# A nanobody against 7-cyano-7-deazaguanine reductase

The target is an actinomycete NADPH-dependent 7-cyano-7-deazaguanine reductase, an enzyme of the queuosine pathway. The site lies mostly on β-strands and mixes charged with nonpolar residues. All structures and binding outcomes here come from computation; none was measured.

Target sequence: MDAGGLETFPAPAGIGVVRFRTAELTAFCPVTAQPDLYAMDFGYLPDDRCLESKSFKLYLHSFRDRGIFCETLAVTLLQDLVAVLRPRAATVRLEQQVRGGLVLHAQADHEGGVR

Starting nanobody (126 residues): QVQLQESGGGLVAAGGSLRLSCAASGNTFSIKIMGWYRQAPGKERELVASISSDGSTNYADSVKGRFTISRDNAKNTVYLAMASLKPEDTAVYYCAASDFFFPALGRMLEGTVDYWGQGTQVTVSS

Folding the sequences together gives this model.
Amino acid sequence: MDAGGLETFPAPAGIGVVRFRTAELTAFCPVTAQPDLYAMDFGYLPDDRCLESKSFKLYLHSFRDRGIFCETLAVTLLQDLVAVLRPRAATVRLEQQVRGGLVLHAQADHEGGVR
Amino acid sequence: QVQLQESGGGLVAAGGSLRLSCAASGNTFSIKIMGWYRQAPGKERELVASISSDGSTNYADSVKGRFTISRDNAKNTVYLAMASLKPEDTAVYYCAASDFFFPALGRMLEGTVDYWGQGTQVTVSS
Repeated sequence: MDAGGLETFPAPAGIGVVRFRTAELTAFCPVTAQPDLYAMDFGYLPDDRCLESKSFKLYLHSFRDRGIFCETLAVTLLQDLVAVLRPRAATVRLEQQVRGGLVLHAQADHEGGVR
Repeated sequence: QVQLQESGGGLVAAGGSLRLSCAASGNTFSIKIMGWYRQAPGKERELVASISSDGSTNYADSVKGRFTISRDNAKNTVYLAMASLKPEDTAVYYCAASDFFFPALGRMLEGTVDYWGQGTQVTVSS
């Protein structure tokens, strides 16, 4: 499922920061074709829309068959989420699980420019 | 896991000064922003000042010009220098830290705080 499957609902009055975390995001390394496991931390400050969580879970699952670099994945997630949410601010941070003694962190940030 | 240890609170006369310290220990390399909140009796907790990992600072309007937040990167310690203290500054002051903040906002949001200190009392006598 691509970004077209992400669903939103009206943000309730009074909502502040909304944050999604998971340790179960999977994709493939584009070089080795081995699975890459990620911890993901996504936060946003809603304007008028909130992200529907079931559609988001399915969207994240769709990456399991995709070859993608960690840095590209972070940017892709942010761009897709910003397109459907148009939030006041948003941040995606990924931590790629250790292989060979390296831990990779990638972060993508968005400012909506309003208030 | 991160542990926050505050120090430097106490009783001080109006017009006086205090310096609060917050030492962070444990897995601190992930911390992106630290700050100070305060809570007076019967009031909601409010952000006093924050400092991001790139050194950007933010202050509540009520303390601008009187309080200064700073960071010692080598010690993972954040300081709040409080000058020209007023009785209205009386509160429990809490150190806060988060591995997450919105760079575009440049300040800490309470909903993103991952770690809290136990608090230190500041009392300003008239």

Both chains are numbered sequentially, without an antibody numbering scheme. Mutations always belong to the binder, and each variant is compared with the parent, the best design so far.

## CDR3 and the strand face

The starting design has no reliable pose, so its contacts are unknown. One variant combines K32G in CDR1 with F101L, F102H and A104L in CDR3. Computed binding goes down and the parent stays. The pose remains uncertain, leaving no contacts to explain the result.

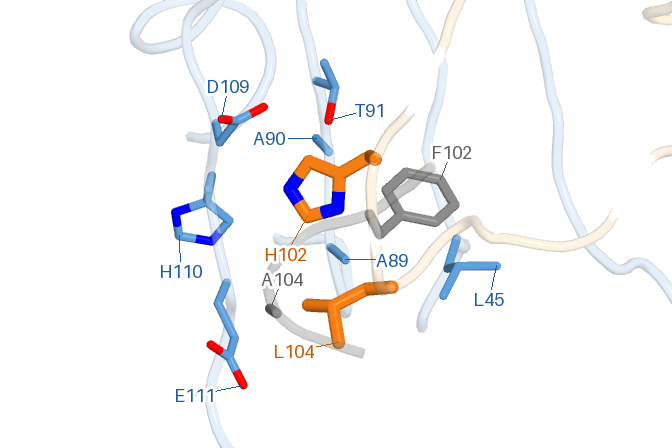
F102H and A104L with target L45, A89, A90 and T91; close-ups show old side chains in gray, new ones in orange and target residues in blue. Here and below, any dashes link polar atoms that lie close in one sampled model; the text follows the consensus of the predictions, so the two can differ.

S52T in CDR2 joins D99N, F100L and R107I in CDR3, again with no known contacts beforehand. The set is expected to help and becomes the parent. A credible pose emerges, with L100 against target R19 and G43, while the other new residues make no lasting contact. Leucine may fit better, or shedding two charges may help the loop settle.

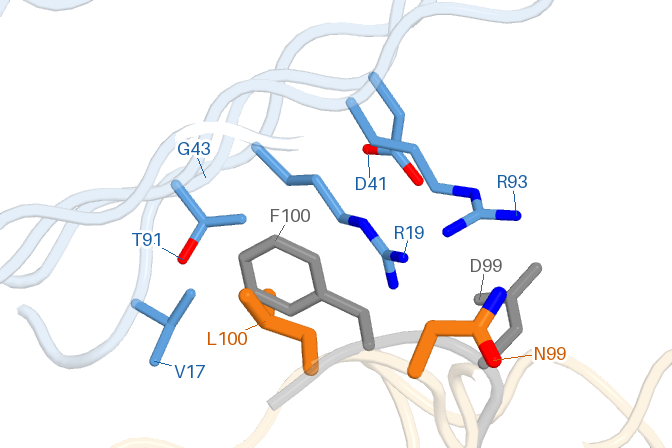
F100L and D99N with target R19, D41, G43 and T91.

Next come N27T, S98D, F102Y and L105I. Binder F102 nestles among target V17, G43, Y44, L45, A89 and A90. N27 grazes target R93 and H105, S98 grazes R19, and L105 grazes V17 and L45. The calculation strongly disfavors the variant, and the pose becomes unreliable. One suspect is the tyrosine hydroxyl, which would be costly to bury in a largely nonpolar patch.

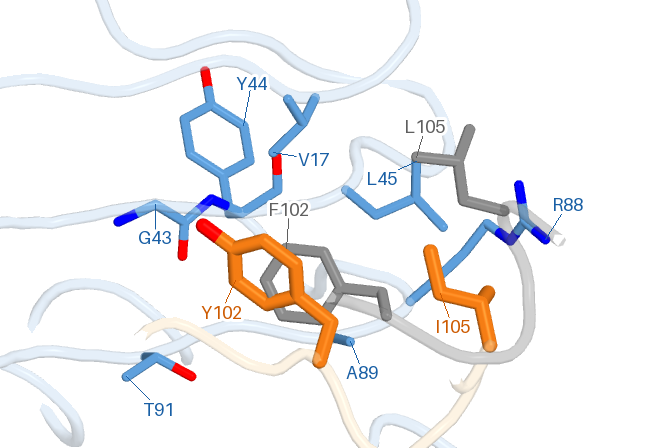
F102Y and L105I with target V17, G43, L45 and A89.

## CDR1, CDR2 and the neighborhood of target R19

S30G, T52N, L100F and G111E alter two contacting residues: S30 rests on target R93, and L100 on R19 and G43. T52 and G111 have no regular partner. Computed binding falls, so the parent remains. No dependable pose survives; losing the serine contact or replacing a flexible glycine could contribute.

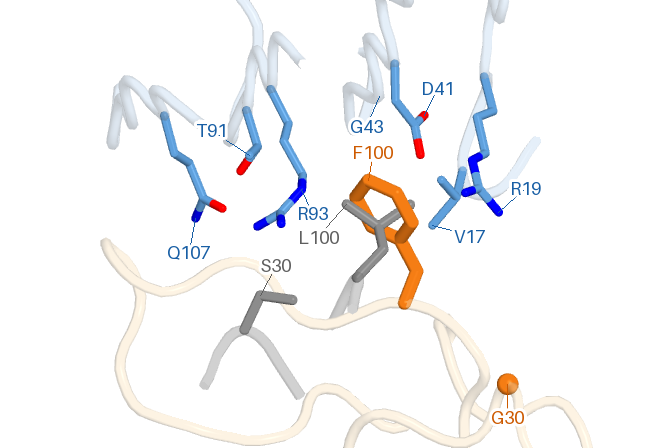
L100F and S30G with target R19, G43 and R93.

Another variant combines L100F with I31L, K32N and D54N. Besides L100's contacts, there is only a glancing one from K32 to target Q107. Computed binding is about level, and the parent is kept. In a shifted pose, F100 covers target R19, D41, F42, G43 and T91, while N32 brushes R93 and Q107. Binder P103, A104 and L109 gain target D109, E111 and L45, respectively. Phenylalanine can apparently fit here, but more contacts need not mean better predicted binding.

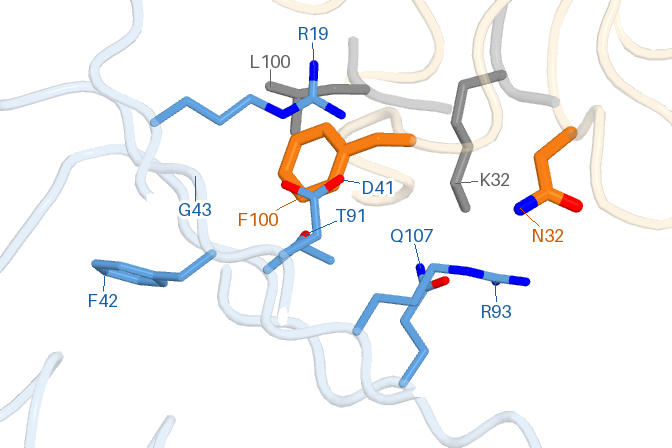
L100F and K32N with target R19, D41, F42 and R93.

## CDR3 across the charged and nonpolar patches

S98A, F102Y, L105M and D114V revisit the nonpolar patch and remove an acid. Binder D114 forms salt bridges with target R19 and R21, though it also lies near the like-charged D41. These mutations are expected to hurt badly, and the pose is lost. Valine cannot pair with arginines, but the change at 102 is an equally plausible cause.

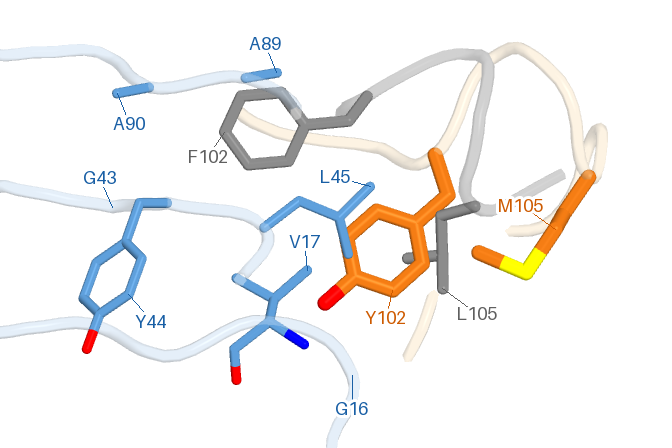
F102Y and L105M, laid onto the parent's pose, with target V17, Y44 and L45.

L100R, A104V, L109H and D114W involve the same salt bridges. In the parent, L100 lies on target R19 and G43, L109 lies on V17, and A104 skims L45 and R88. Computed binding drops sharply, with no trustworthy pose. The likely problem is electrostatic: an acid disappears and a positive charge arrives beside target R19.

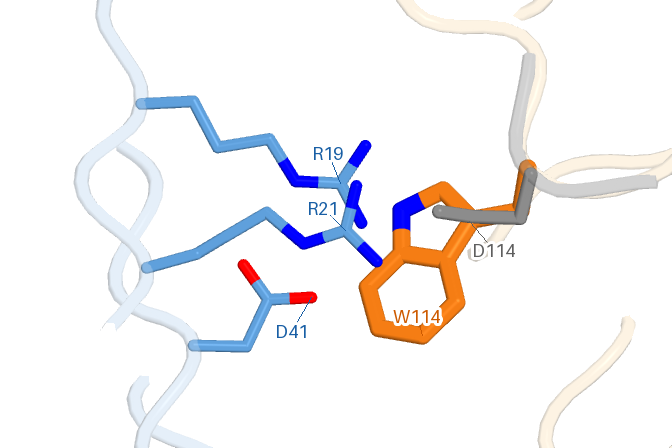
D114W, laid onto the parent's pose, with target R19, R21 and D41.

S98Y and F102Y change just the serine near target R19 and the phenylalanine in the nonpolar patch. The pair is heavily disfavored by the calculation and cannot be placed reliably. The hydroxyl at 102 is again suspect, but every F102Y variant so far also changes S98, so their effects remain entangled.

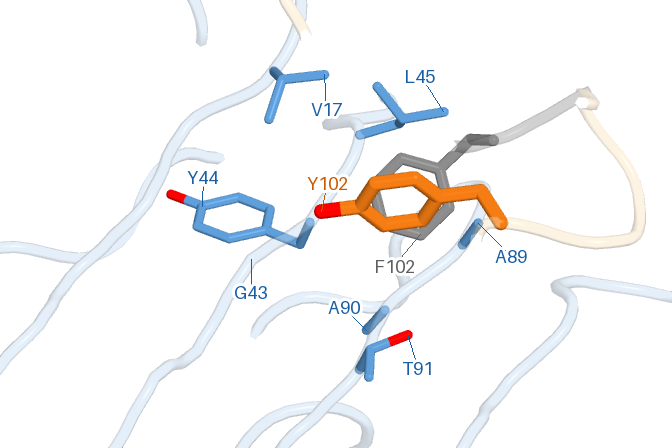
F102Y with target V17, G43, Y44, L45 and A90.

T112L acts alone. Binder T112 touches target V17 and makes a backbone hydrogen bond to R19. Computed binding goes up, and this becomes the parent. Leucine keeps both interactions and adds packing against R19, probably along the nonpolar stem of the arginine. Elsewhere, binder F29 meets target H105, and D114 no longer sits close to target D41.

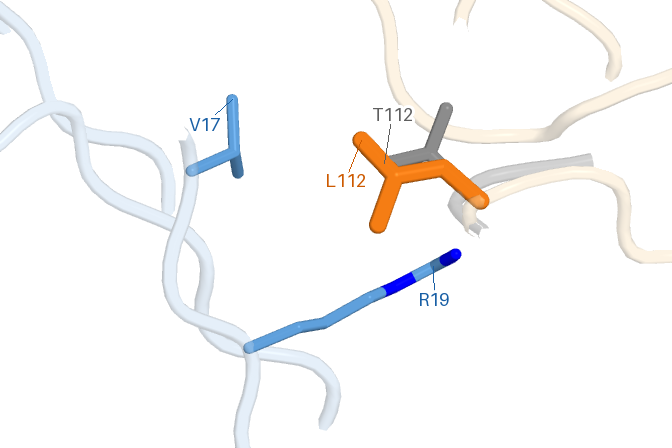
T112L with target V17 and R19.

## CDR1 and its CDR3 neighbors

F29Y adds a hydroxyl to the ring resting on target H105. It is expected to make little difference and is not kept. Tyrosine retains the packing and forms a hydrogen bond to H105, which may merely replace one with water.

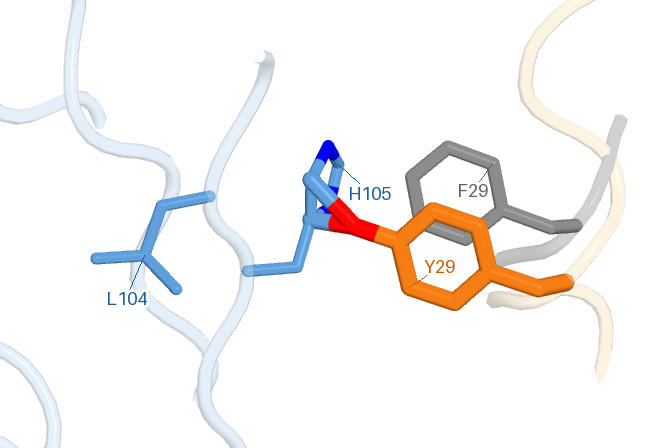
F29Y with target L104 and H105.

F29L accompanies L100Y, F102W and L105S. In the parent, F29 contacts target H105, L100 lies beside R19, L105 brushes V17, and F102 fills its patch, now including T91. Computed binding goes far down and the pose is uncertain. Tryptophan may be too bulky at 102, though no mutation is isolated.

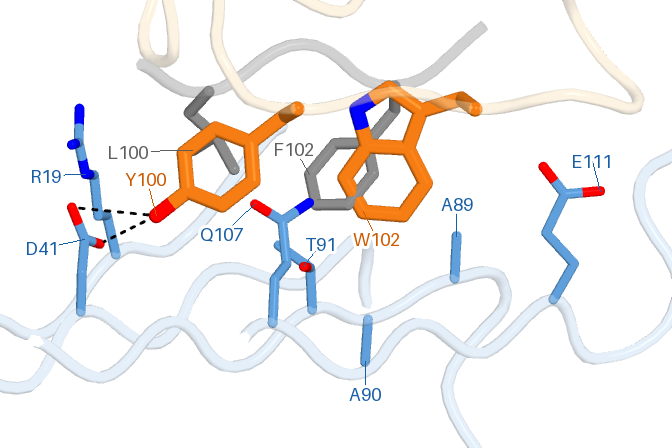
F102W and L100Y with target R19, D41, A89 and T91.

K32Q is paired with M108L. Binder K32 holds its positive charge near target R93, while M108 has no consistent contact. The calculation favors the pair, making it the parent. Q32 now rests against R93, and L108 still has no partner. Binder L100, P103 and A104 gain target D41, D109 and E111, respectively. Relief of repulsion is a plausible reason, although the earlier variant containing K32N, made on a different parent, showed no gain.

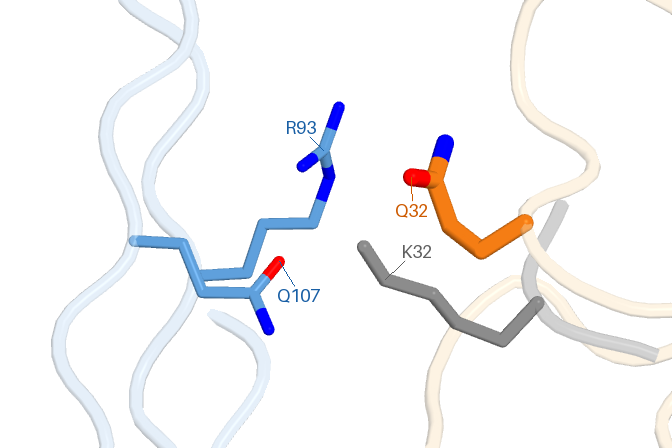
K32Q with target R93 and Q107.

F29Y returns with D54G, F101A and L109P. Beforehand, F29 touches target H105, F101 grazes T91 and Q107, L109 lies on L45, and D54 has no steady partner. The combination is expected to help and is carried forward. P109 sits on target V17, and A101 lightly touches T91, Q107 and D109. Y29 leaves H105, while Q32 and A104 lose R93 and E111. These contacts do not explain the gain; proline might stiffen CDR3 in a useful shape.

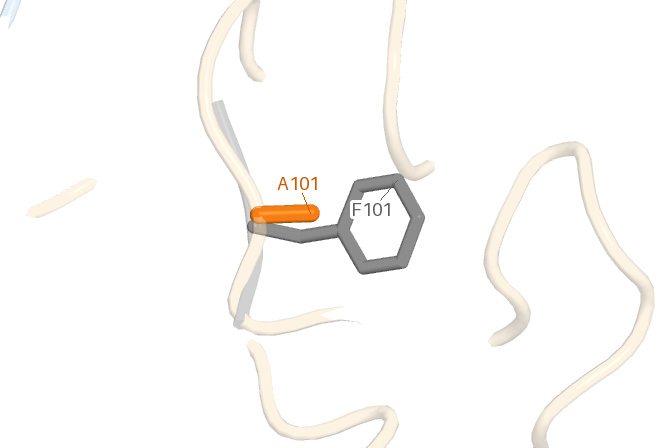
F101A, with no target residue close enough to be drawn.

## Along the CDR3 loop

L100F and I107G replace two contacting side chains: L100 lies against target R19, D41 and T91, and I107 against L45. Computed binding falls steeply, the pose becomes unreliable, and the parent stays. Because F100 was accommodated once, suspicion leans toward glycine, which removes packing and loosens the loop. This parent may also suit phenylalanine less well.

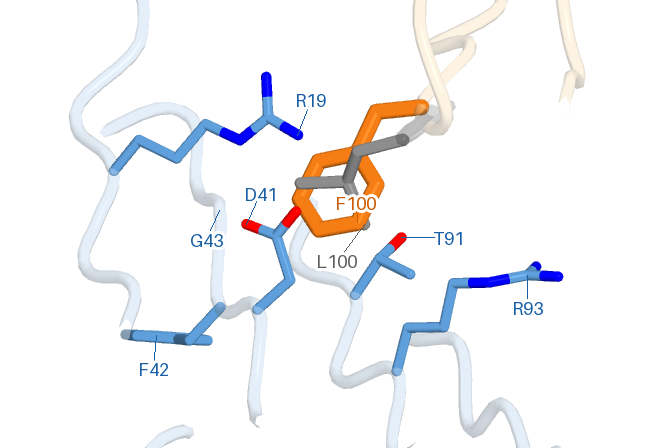
L100F with target R19, D41, G43 and T91.

F102L, P103V, L112H and D114L span the interface. F102 occupies the nonpolar patch, P103 touches target D109, L112 covers V17 and R19, and D114 pairs with R19 and R21. The calculation disfavors this set by a wide margin and finds no convincing pose. Losing ring packing and salt bridges together is probably costly.

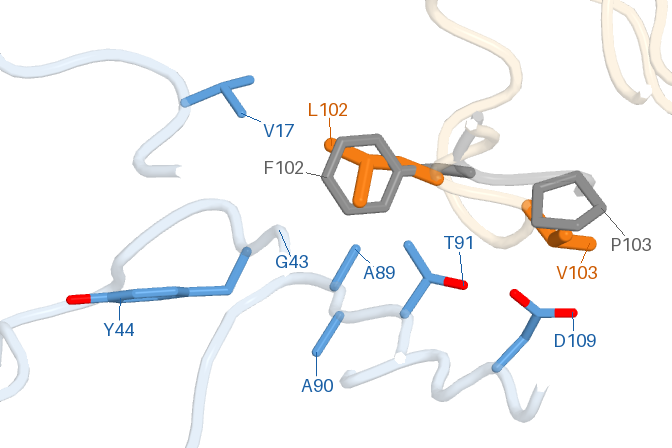
F102L and P103V with target V17, Y44, A90 and D109.

L100Y, F102N, L112I and D114P alter both leucines flanking target R19, the phenylalanine in the patch and the salt-bridging aspartate. They are expected to hurt severely, and no firm pose remains. Asparagine is small and polar for that patch, while proline cannot replace the acid's charge, but the blame cannot be divided.

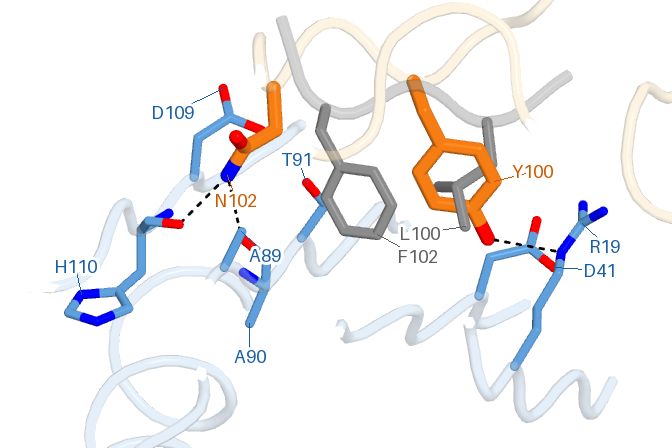
F102N and L100Y with target R19, D41, A89 and T91.

## What this target wants

The best design carries F29Y, K32Q, S52T, D54G, D99N, F100L, F101A, R107I, M108L, L109P and T112L. Its computed binding is far above the start, and its interface is predicted with confidence.

Final sequence: QVQLQESGGGLVAAGGSLRLSCAASGNTYSIQIMGWYRQAPGKERELVASITSGGSTNYADSVKGRFTISRDNAKNTVYLAMASLKPEDTAVYYCAASNLAFPALGILPEGLVDYWGQGTQVTVSS

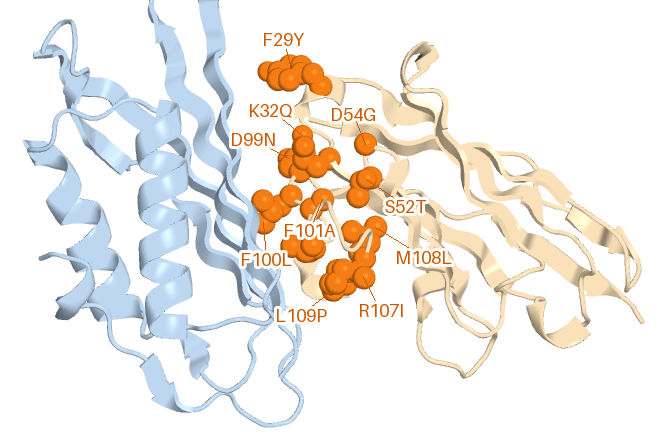
The final complex, with the target pale blue, the binder pale orange and side chains that differ from the start as orange spheres.

The predictions favor an interface carried by CDR3. They favor phenylalanine at 102, among target V17, G43, Y44, L45, A89, A90 and T91, and aspartate at 114, facing R19 and R21. Every variant replacing either is disfavored, though always with other mutations present.

Around these, the calculation prefers nonpolar side chains: L100 on target R19, D41 and T91, P103 on D109, I107 on L45, and P109 on V17. The clearest single gain is leucine at 112, which covers target V17 and R19 while keeping its backbone hydrogen bond.

The predictions argue, more tentatively, against positive charge near target R19 or R93, against polar or differently sized residues at binder position 102, and against glycine at 107. An added contact or hydrogen bond alone does not guarantee better computed binding.